User: The target is 3-dehydroquinate dehydratase from Rhodanobacteraceae.

Target sequence: MSIVIIQGPHAQQPHAASLAGGELHPNLQQLAAAAGRTLELFRCNGLCDFVACVRSMKRRSSEFMLLDPGELGPEATAHPEAGLSDALDDIATPYVEVHEDASTELGVPPGQHHAPVATVIINGDLGSSYRIGLGIALRRLRDDDLASRAA

Starting minibinder: GLEFRKISDDVYEAIDEYGNIYLLYSNGSLKILFYSPLRPDDPNNRAFIILNYPLSDEELEHIKNGLKLEVDEDGDIYVYLFDPILLPIAKR

Here is the predicted structure of the unmutated complex.
């Protein structure tokens, strides 16, 4: 069972890669493994790649996504014809958005179409956003497992 | 515990003893704005968690009883949003 991380580019990519590959990334892998899940990371360099990766979730057995759009957030807003909103509405896989600040937010306001389960924005601290987002995903999956066993 | 009061037609607000702001929306979503005591002069000294699902009764009671903050030996601040996972909200 897997959780997919879809990561867009960041203006300070060495810092973002360091956070993803540093203390928090190894801790993220360990946290997911303790819950019986694996993390799969997909780095996307463009909006088309990002959208294609989201659409690919229909063919995967992934249980959850973490979306880190980075610099693609504003690009997706400026280019709705790329189809990110449609792709997110079309998949059944639940997701959490993680951000370093509000400028990259993809989210539709609560109560819109297919909204994320959560949006996490720890200003200036993308690594904490990832850990919080993963924690929410793992709690949601634990609750789903318990509900399935009770049924 | 937290005391929620109506601030607009669709929004209830509570503030905890640490200055964290909780916005509970009529559609069931919750926005939490965290204040970091380690960066009092930083204009970006706010973090957001937006939960876009109907909270369970257990989750609502947890929020209404106030979020537990832990400060580790290095001064980094963690929030205990939902058992069992501690969530970092600030760093030194």
């Amino acid at each position: 069972m897997s959780i997919v991380i879809i990561q867009g580019p960041h203006a300070q990519q060495p810092h973002a890669a360091s956070l993803a590959g540093g203390e928090l990334h190894p801790n993220l892998q360990q946290l997911a493994a303790a819950a019986g899940r694996t993390l799969e990371l997909f780095r996307c360099n463009g909006l088309c790649d990002f959208v294609a990766c989201v659409r690919s979730m229909k063919r995967r057995s992934s249980e959850f996504m973490l979306l880190d759009p980075g610099e693609l957030g504003p690009e997706a807003t400026a280019h709705p014809e790329a189809g990110l909103s449609d792709a997110l509405d079309d998949i059944a896989t639940p997701y959490v958005e993680v951000h370093e600040d509000a400028s990259t937010e993809l989210g539709v306001p609560p109560g819109q179409h297919h909204a994320p389960v959560a949006t996490v924005i720890i200003n200036g601290d993308l690594g904490s956003s990832y850990r919080i987002g993963l924690g929410i995903a793992l709690r949601r999956l634990r609750d789903d497992d318990l509900a399935s066993r009770a049924a | 515990g937290l005391e929620f009061r109506k601030i607009s037609d669709d929004v209830y607000e509570a503030i905890d003893e640490y200055g964290n702001i909780y916005l509970l929306y009529s559609n069931g979503s919750l926005k939490i704005l965290f204040y970091s005591p380690l960066r009092p002069d930083d204009p970006n000294n706010r973090a957001f968690i937006i939960l876009n699902y109907p909270l369970s009764d257990e989750e609502l009671e947890h929020i209404k009883n106030g979020l537990k903050l832990e400060v580790d030996e290095d001064g980094d601040i963690y929030v205990y949003l939902f058992d069992p996972i501690l969530l970092p909200i600030a760093k030194r």

Advisor: All structures and binding outcomes here are computed predictions, not experimental measurements.

User: Should the binder swap Leu87→Ile be avoided?

Advisor: No, it boosts predicted binding and becomes the baseline. Either side chain at this strand position rests against the target's Ile132, so the contacts alone don't explain the gain. Isoleucine branches near the backbone, which may suit the strand better.

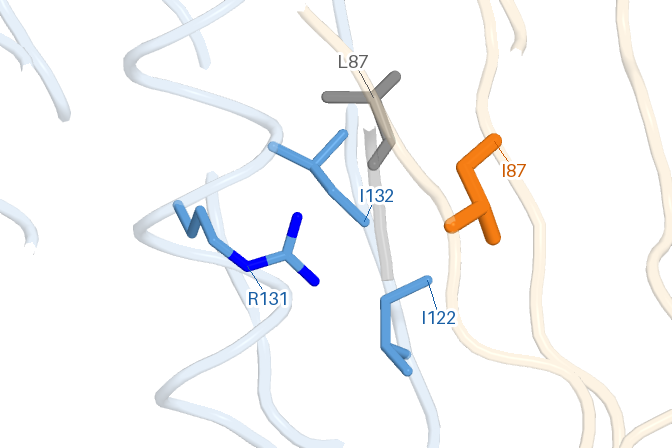
Leu87→Ile, with the old side chain gray, the new one orange, and target residues Ile122, Arg131 and Ile132 blue. Each close-up shows one of several predicted models, with close polar atoms joined by dashes; only those that persist from model to model count as bonds in the text.

User: If the baseline acquires Ile85→Phe, which way does binding move?

Advisor: Downward, most likely, so Ile85 stays. From its strand, isoleucine touches Ile132, Gly135 and Ile136 on a target helix, whereas phenylalanine reaches only Gly135, suggesting that the ring fits poorly. Elsewhere, binder Lys91 gains a salt bridge to target Asp125, and binder Arg46 loses a backbone hydrogen bond to target Asn123.

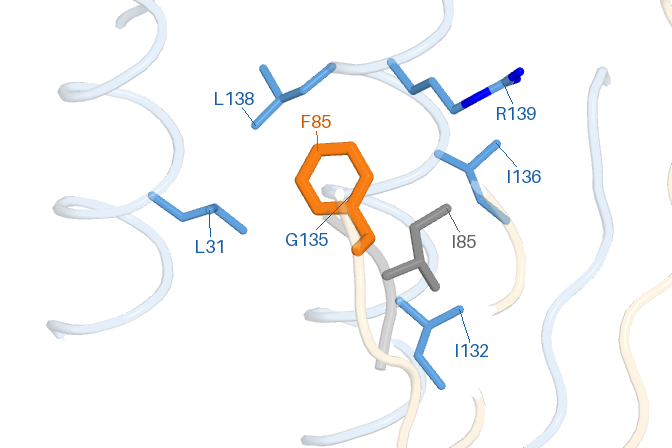
Ile85→Phe beside target residues including Ile132, Gly135 and Ile136.

User: What's the binding outcome of Asp83→Glu/Ile87→Gln?

Advisor: A large predicted reduction, so neither is kept. Loop position 83 loses its backbone hydrogen bond to target Arg139, and polar Gln87 gives up the packing against target Ile132. The binder shifts, and its Ile85 also leaves target Ile132 and Ile136. Either swap could be responsible.

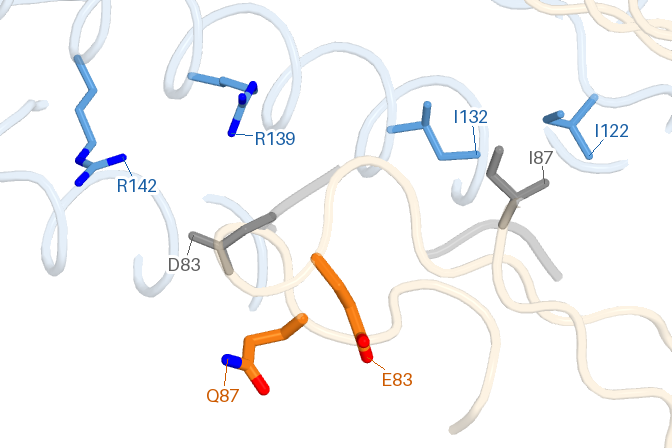
Asp83→Glu/Ile87→Gln with target Ile122, Ile132, Arg139 and Arg142.

User: Does the binder bind better with Phe82→Ile?

Advisor: No, it is predicted to bind worse, and Phe82 stays. This strand residue lies against target Arg139, which isoleucine only grazes. Binder Ile85 picks up contact with that arginine, but binder Asp83 loses its hydrogen bond to it. A flat aromatic ring probably makes a better partner for arginine.

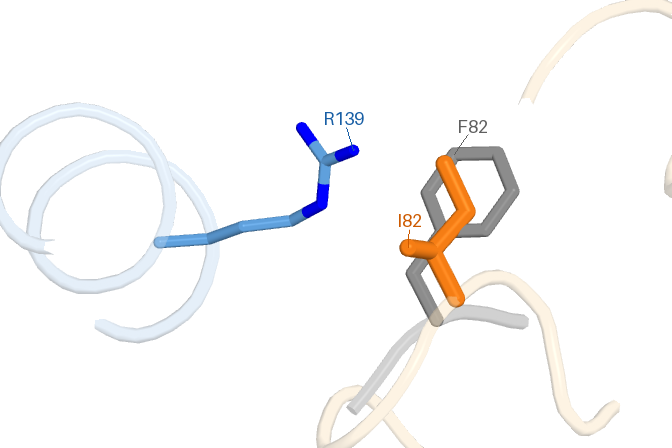
Phe82→Ile next to target Arg139.

User: For deciding what to keep, should the Ile85→Pro variant bind worse than the baseline?

Advisor: Yes, worse in the predictions, so it is dropped. Proline has no lasting contact where isoleucine meets target Ile132, Gly135 and Ile136. The binder repositions, gaining contacts with target Ala102, Ile122 and Asn123 while losing hydrogen bonds to Arg131 and Arg139. Proline's constrained backbone may distort the strand.

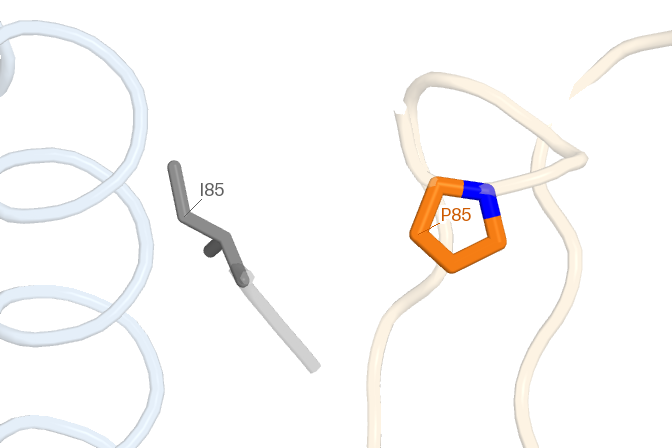
Ile85→Pro, with the old binder overlaid on the new pose.

User: Is Asn45→Gly/Ala47→Met a stronger or a weaker candidate?

Advisor: Neither; its modelled binding is about equal, and the baseline stands. Asn45, in a binder loop, has no stable target contact, and glycine merely brushes target Asn123. On the adjoining strand, both alanine and methionine meet target Ile122, so the longer side chain finds no new partner.

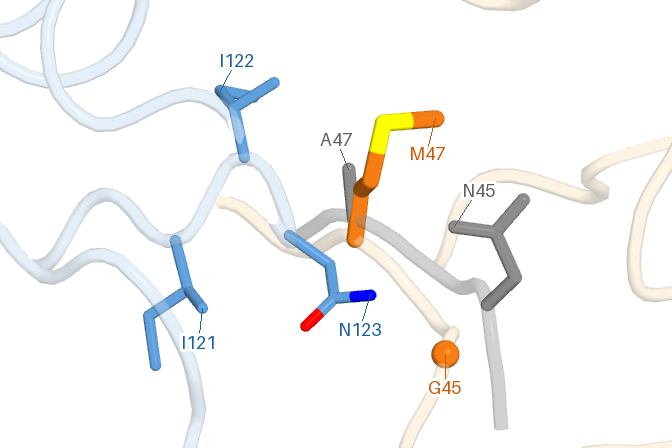
Asn45→Gly/Ala47→Met with target Ile121, Ile122 and Asn123.

User: Should Ile50→Thr/Leu86→Lys be avoided?

Advisor: No, predicted binding improves, and both swaps join the baseline. Thr50 keeps the backbone pairing with target Thr119 but not isoleucine's packing, while Lys86 keeps the backbone hydrogen bond to target Arg131. No new contact explains the gain. Polar side chains may suit these strand positions, but this step cannot separate their effects.

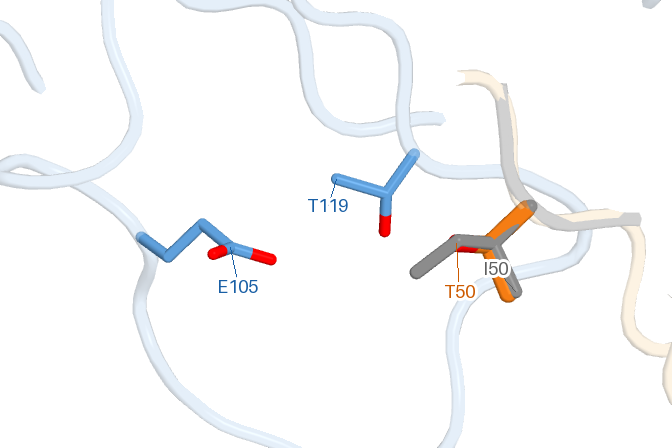
Ile50→Thr near target Glu105 and Thr119.

User: Suppose the baseline acquires Ile49→Tyr/Tyr53→Gln. Where does binding go?

Advisor: Sharply downward, most likely, so both are discarded. In the baseline, strand residue Ile49 lightly touches target Thr119, Val120 and Ile132, and loop residue Tyr53 leans on target Val117 and Arg140. The variant cannot be placed reliably on the target. Crowding at 49 or losing the ring at 53 might be the cause.

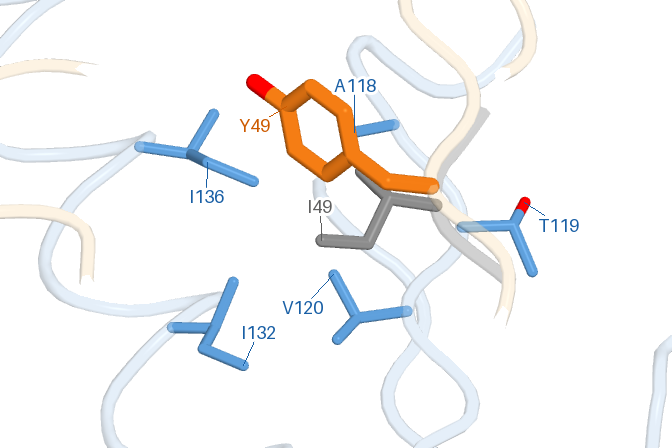
Ile49→Tyr among target residues including Thr119, Val120 and Ile132.

User: What's the outcome of Phe48→Arg/Asp83→Lys?

Advisor: A large reduction in computed binding, leaving the baseline unchanged. Strand position 48 keeps its backbone pairing with target Ile121, but trades packing against target Ala102 and Ile121 for a salt bridge to Glu105. Lys83 loses the hydrogen bond to target Arg139, perhaps through charge repulsion. The binder also shifts, and neither swap can be singled out.

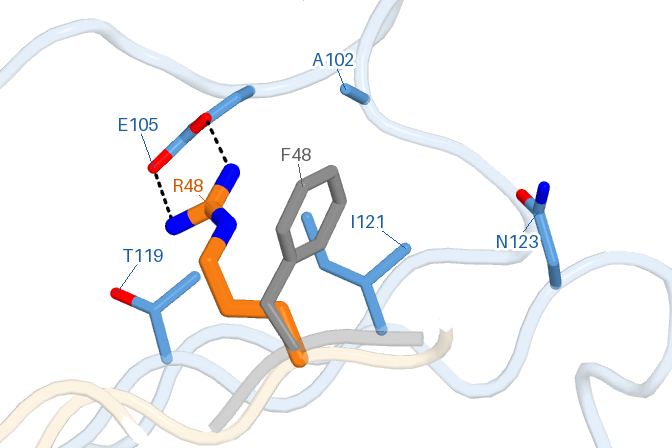
Phe48→Arg with target residues including Ala102, Glu105 and Ile121.

User: Is binding better with Ser29→Asn/Glu59→Gln?

Advisor: No, it is expected to be far worse, so neither carries forward. Strand position 29 makes no steady target contact either way. Helix residue Glu59 forms a salt bridge with target Arg139, which neutral glutamine hardly touches. Binder Phe82 also loses that arginine, although Asp83 gains a salt bridge to target Arg142. The missing charge is a plausible cause, but it isn't tested alone.

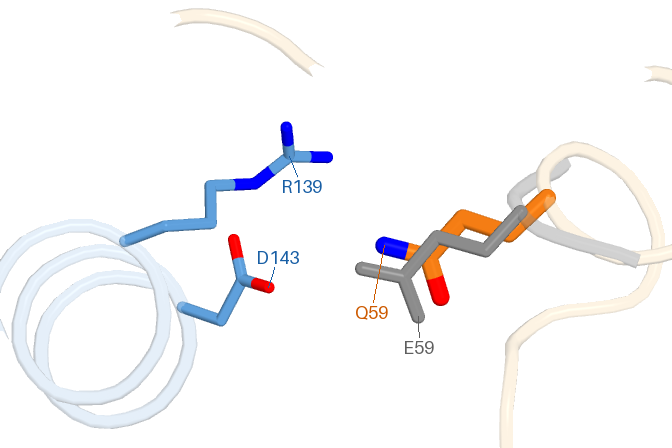
Glu59→Gln beside target Arg139 and Asp143.

User: Should the Phe82→Gln variant bind worse than the baseline?

Advisor: Yes, far worse by prediction, so Phe82 remains. The ring that covers target Arg139 is gone, and no trustworthy bound arrangement emerges. With isoleucine also falling short, this position appears to prefer a broad aromatic surface.

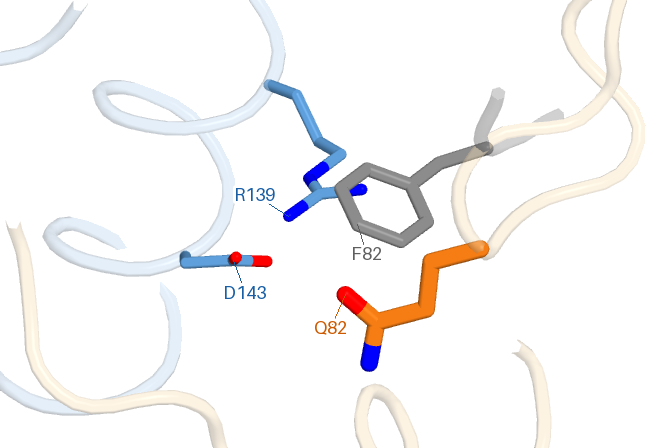
Phe82→Gln with target Arg139 and Asp143.

User: Does Leu51→Met make a stronger or a weaker candidate?

Advisor: Much weaker, the predictions suggest, and Leu51 is retained. This strand residue only skims target Val117, Ala118 and Ile136, and methionine still skims Val117 and Ala118. That small difference doesn't explain so large a drop.

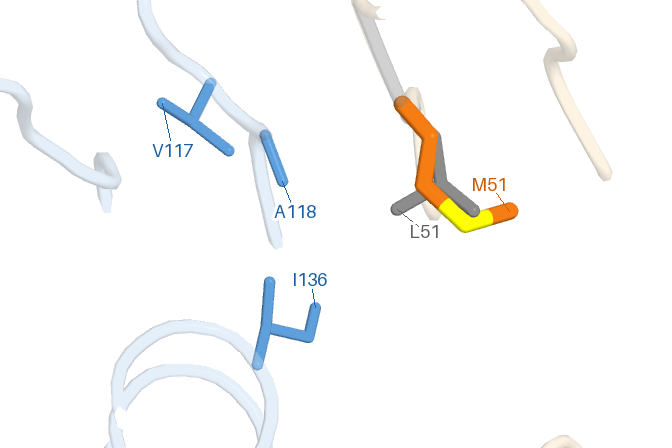
Leu51→Met near target Val117, Ala118 and Ile136.

User: Should Asn45→Pro be avoided?

Advisor: No, it raises predicted binding and enters the baseline. Asparagine just grazes target Asn123, whereas proline's backbone forms a hydrogen bond with it, and binder Ile49 settles against target Val120. Binder Arg46 and Lys86 each give up a backbone hydrogen bond, to target Asn123 and Arg131 respectively. Proline may hold this loop in a favorable shape.

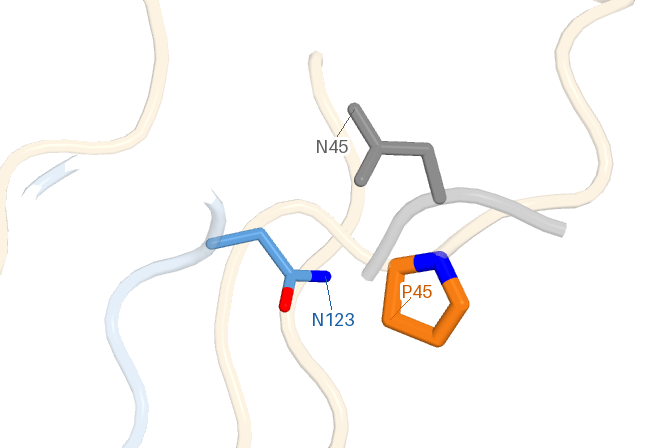
Asn45→Pro beside target Asn123.

User: If the baseline takes on Phe48→Ile, which way does binding move?

Advisor: Probably nowhere; the prediction stays flat, and Phe48 is kept. Isoleucine preserves both the backbone pairing and the packing with target Ile121, so a ring seems unnecessary here. Binder Pro88 gains contact with target Ile122, while binder Pro45 loses its hydrogen bond to target Asn123.

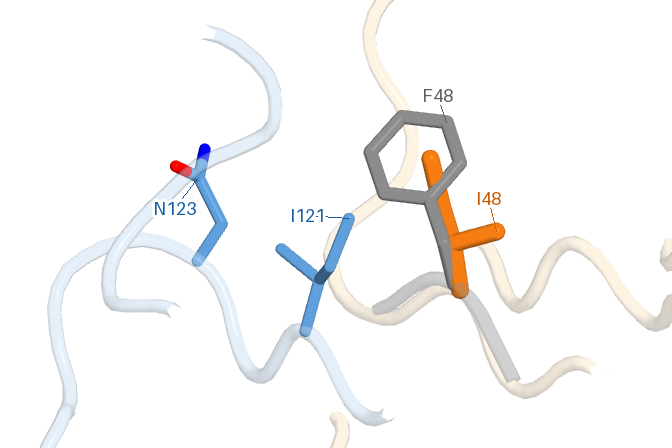
Phe48→Ile with target Ile121 and Asn123.

User: What's the binding outcome of Arg46→Met/Phe48→Ile?

Advisor: No meaningful predicted shift, so the baseline holds. Strand position 46 still pairs backbone to backbone with target Asn123, though methionine lacks arginine's side-chain hydrogen bond to it. The other changes match Phe48→Ile alone, suggesting that this bond adds little.

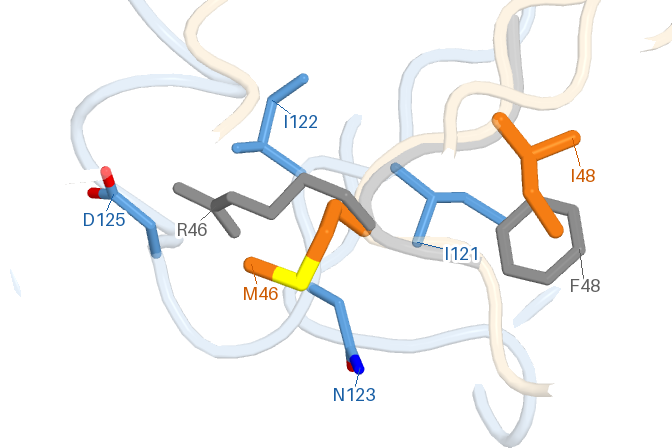
Arg46→Met/Phe48→Ile with target Ile121, Ile122, Asn123 and Asp125.

User: Which design is best overall?

Advisor: The one carrying Asn45→Pro/Ile50→Thr/Leu86→Lys/Leu87→Ile. It is predicted to bind far better than the start, with a confidently modelled interface.

Final sequence: GLEFRKISDDVYEAIDEYGNIYLLYSNGSLKILFYSPLRPDDPNPRAFITLNYPLSDEELEHIKNGLKLEVDEDGDIYVYLFDPIKIPIAKR

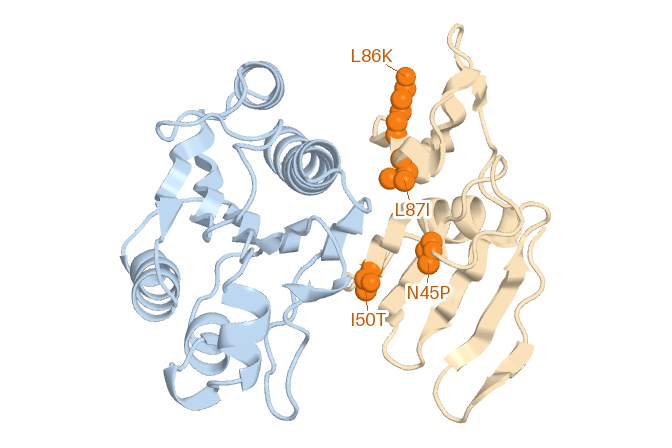
The final complex, with the target pale blue, the binder pale orange, and side chains that differ from the start as orange spheres.

User: What does this target want from a binder?

Advisor: The predictions favor backbone pairing along the target's Val117 to Asn123, through binder positions 46, 48, 50 and 52. Side chains there have some freedom: arginine or methionine serves at 46, hydrophobic phenylalanine or isoleucine at 48, and threonine is accepted at 50. In the flanking loops, proline is favored at 45, and Tyr53 covers target Val117 and Arg140.

Against the target helix bearing Ile132, they favor branched, hydrophobic isoleucine at binder positions 85 and 87. Target Arg139 is best met by an aromatic ring at 82, the backbone of Asp83 and, probably, a negative charge at 59.

They disfavor phenylalanine or proline at 85, isoleucine or glutamine at 82, and methionine at 51. Asp83→Glu/Ile87→Gln, Ile49→Tyr/Tyr53→Gln, Phe48→Arg/Asp83→Lys and Ser29→Asn/Glu59→Gln also look best avoided, although their predicted losses belong to each pair as a whole.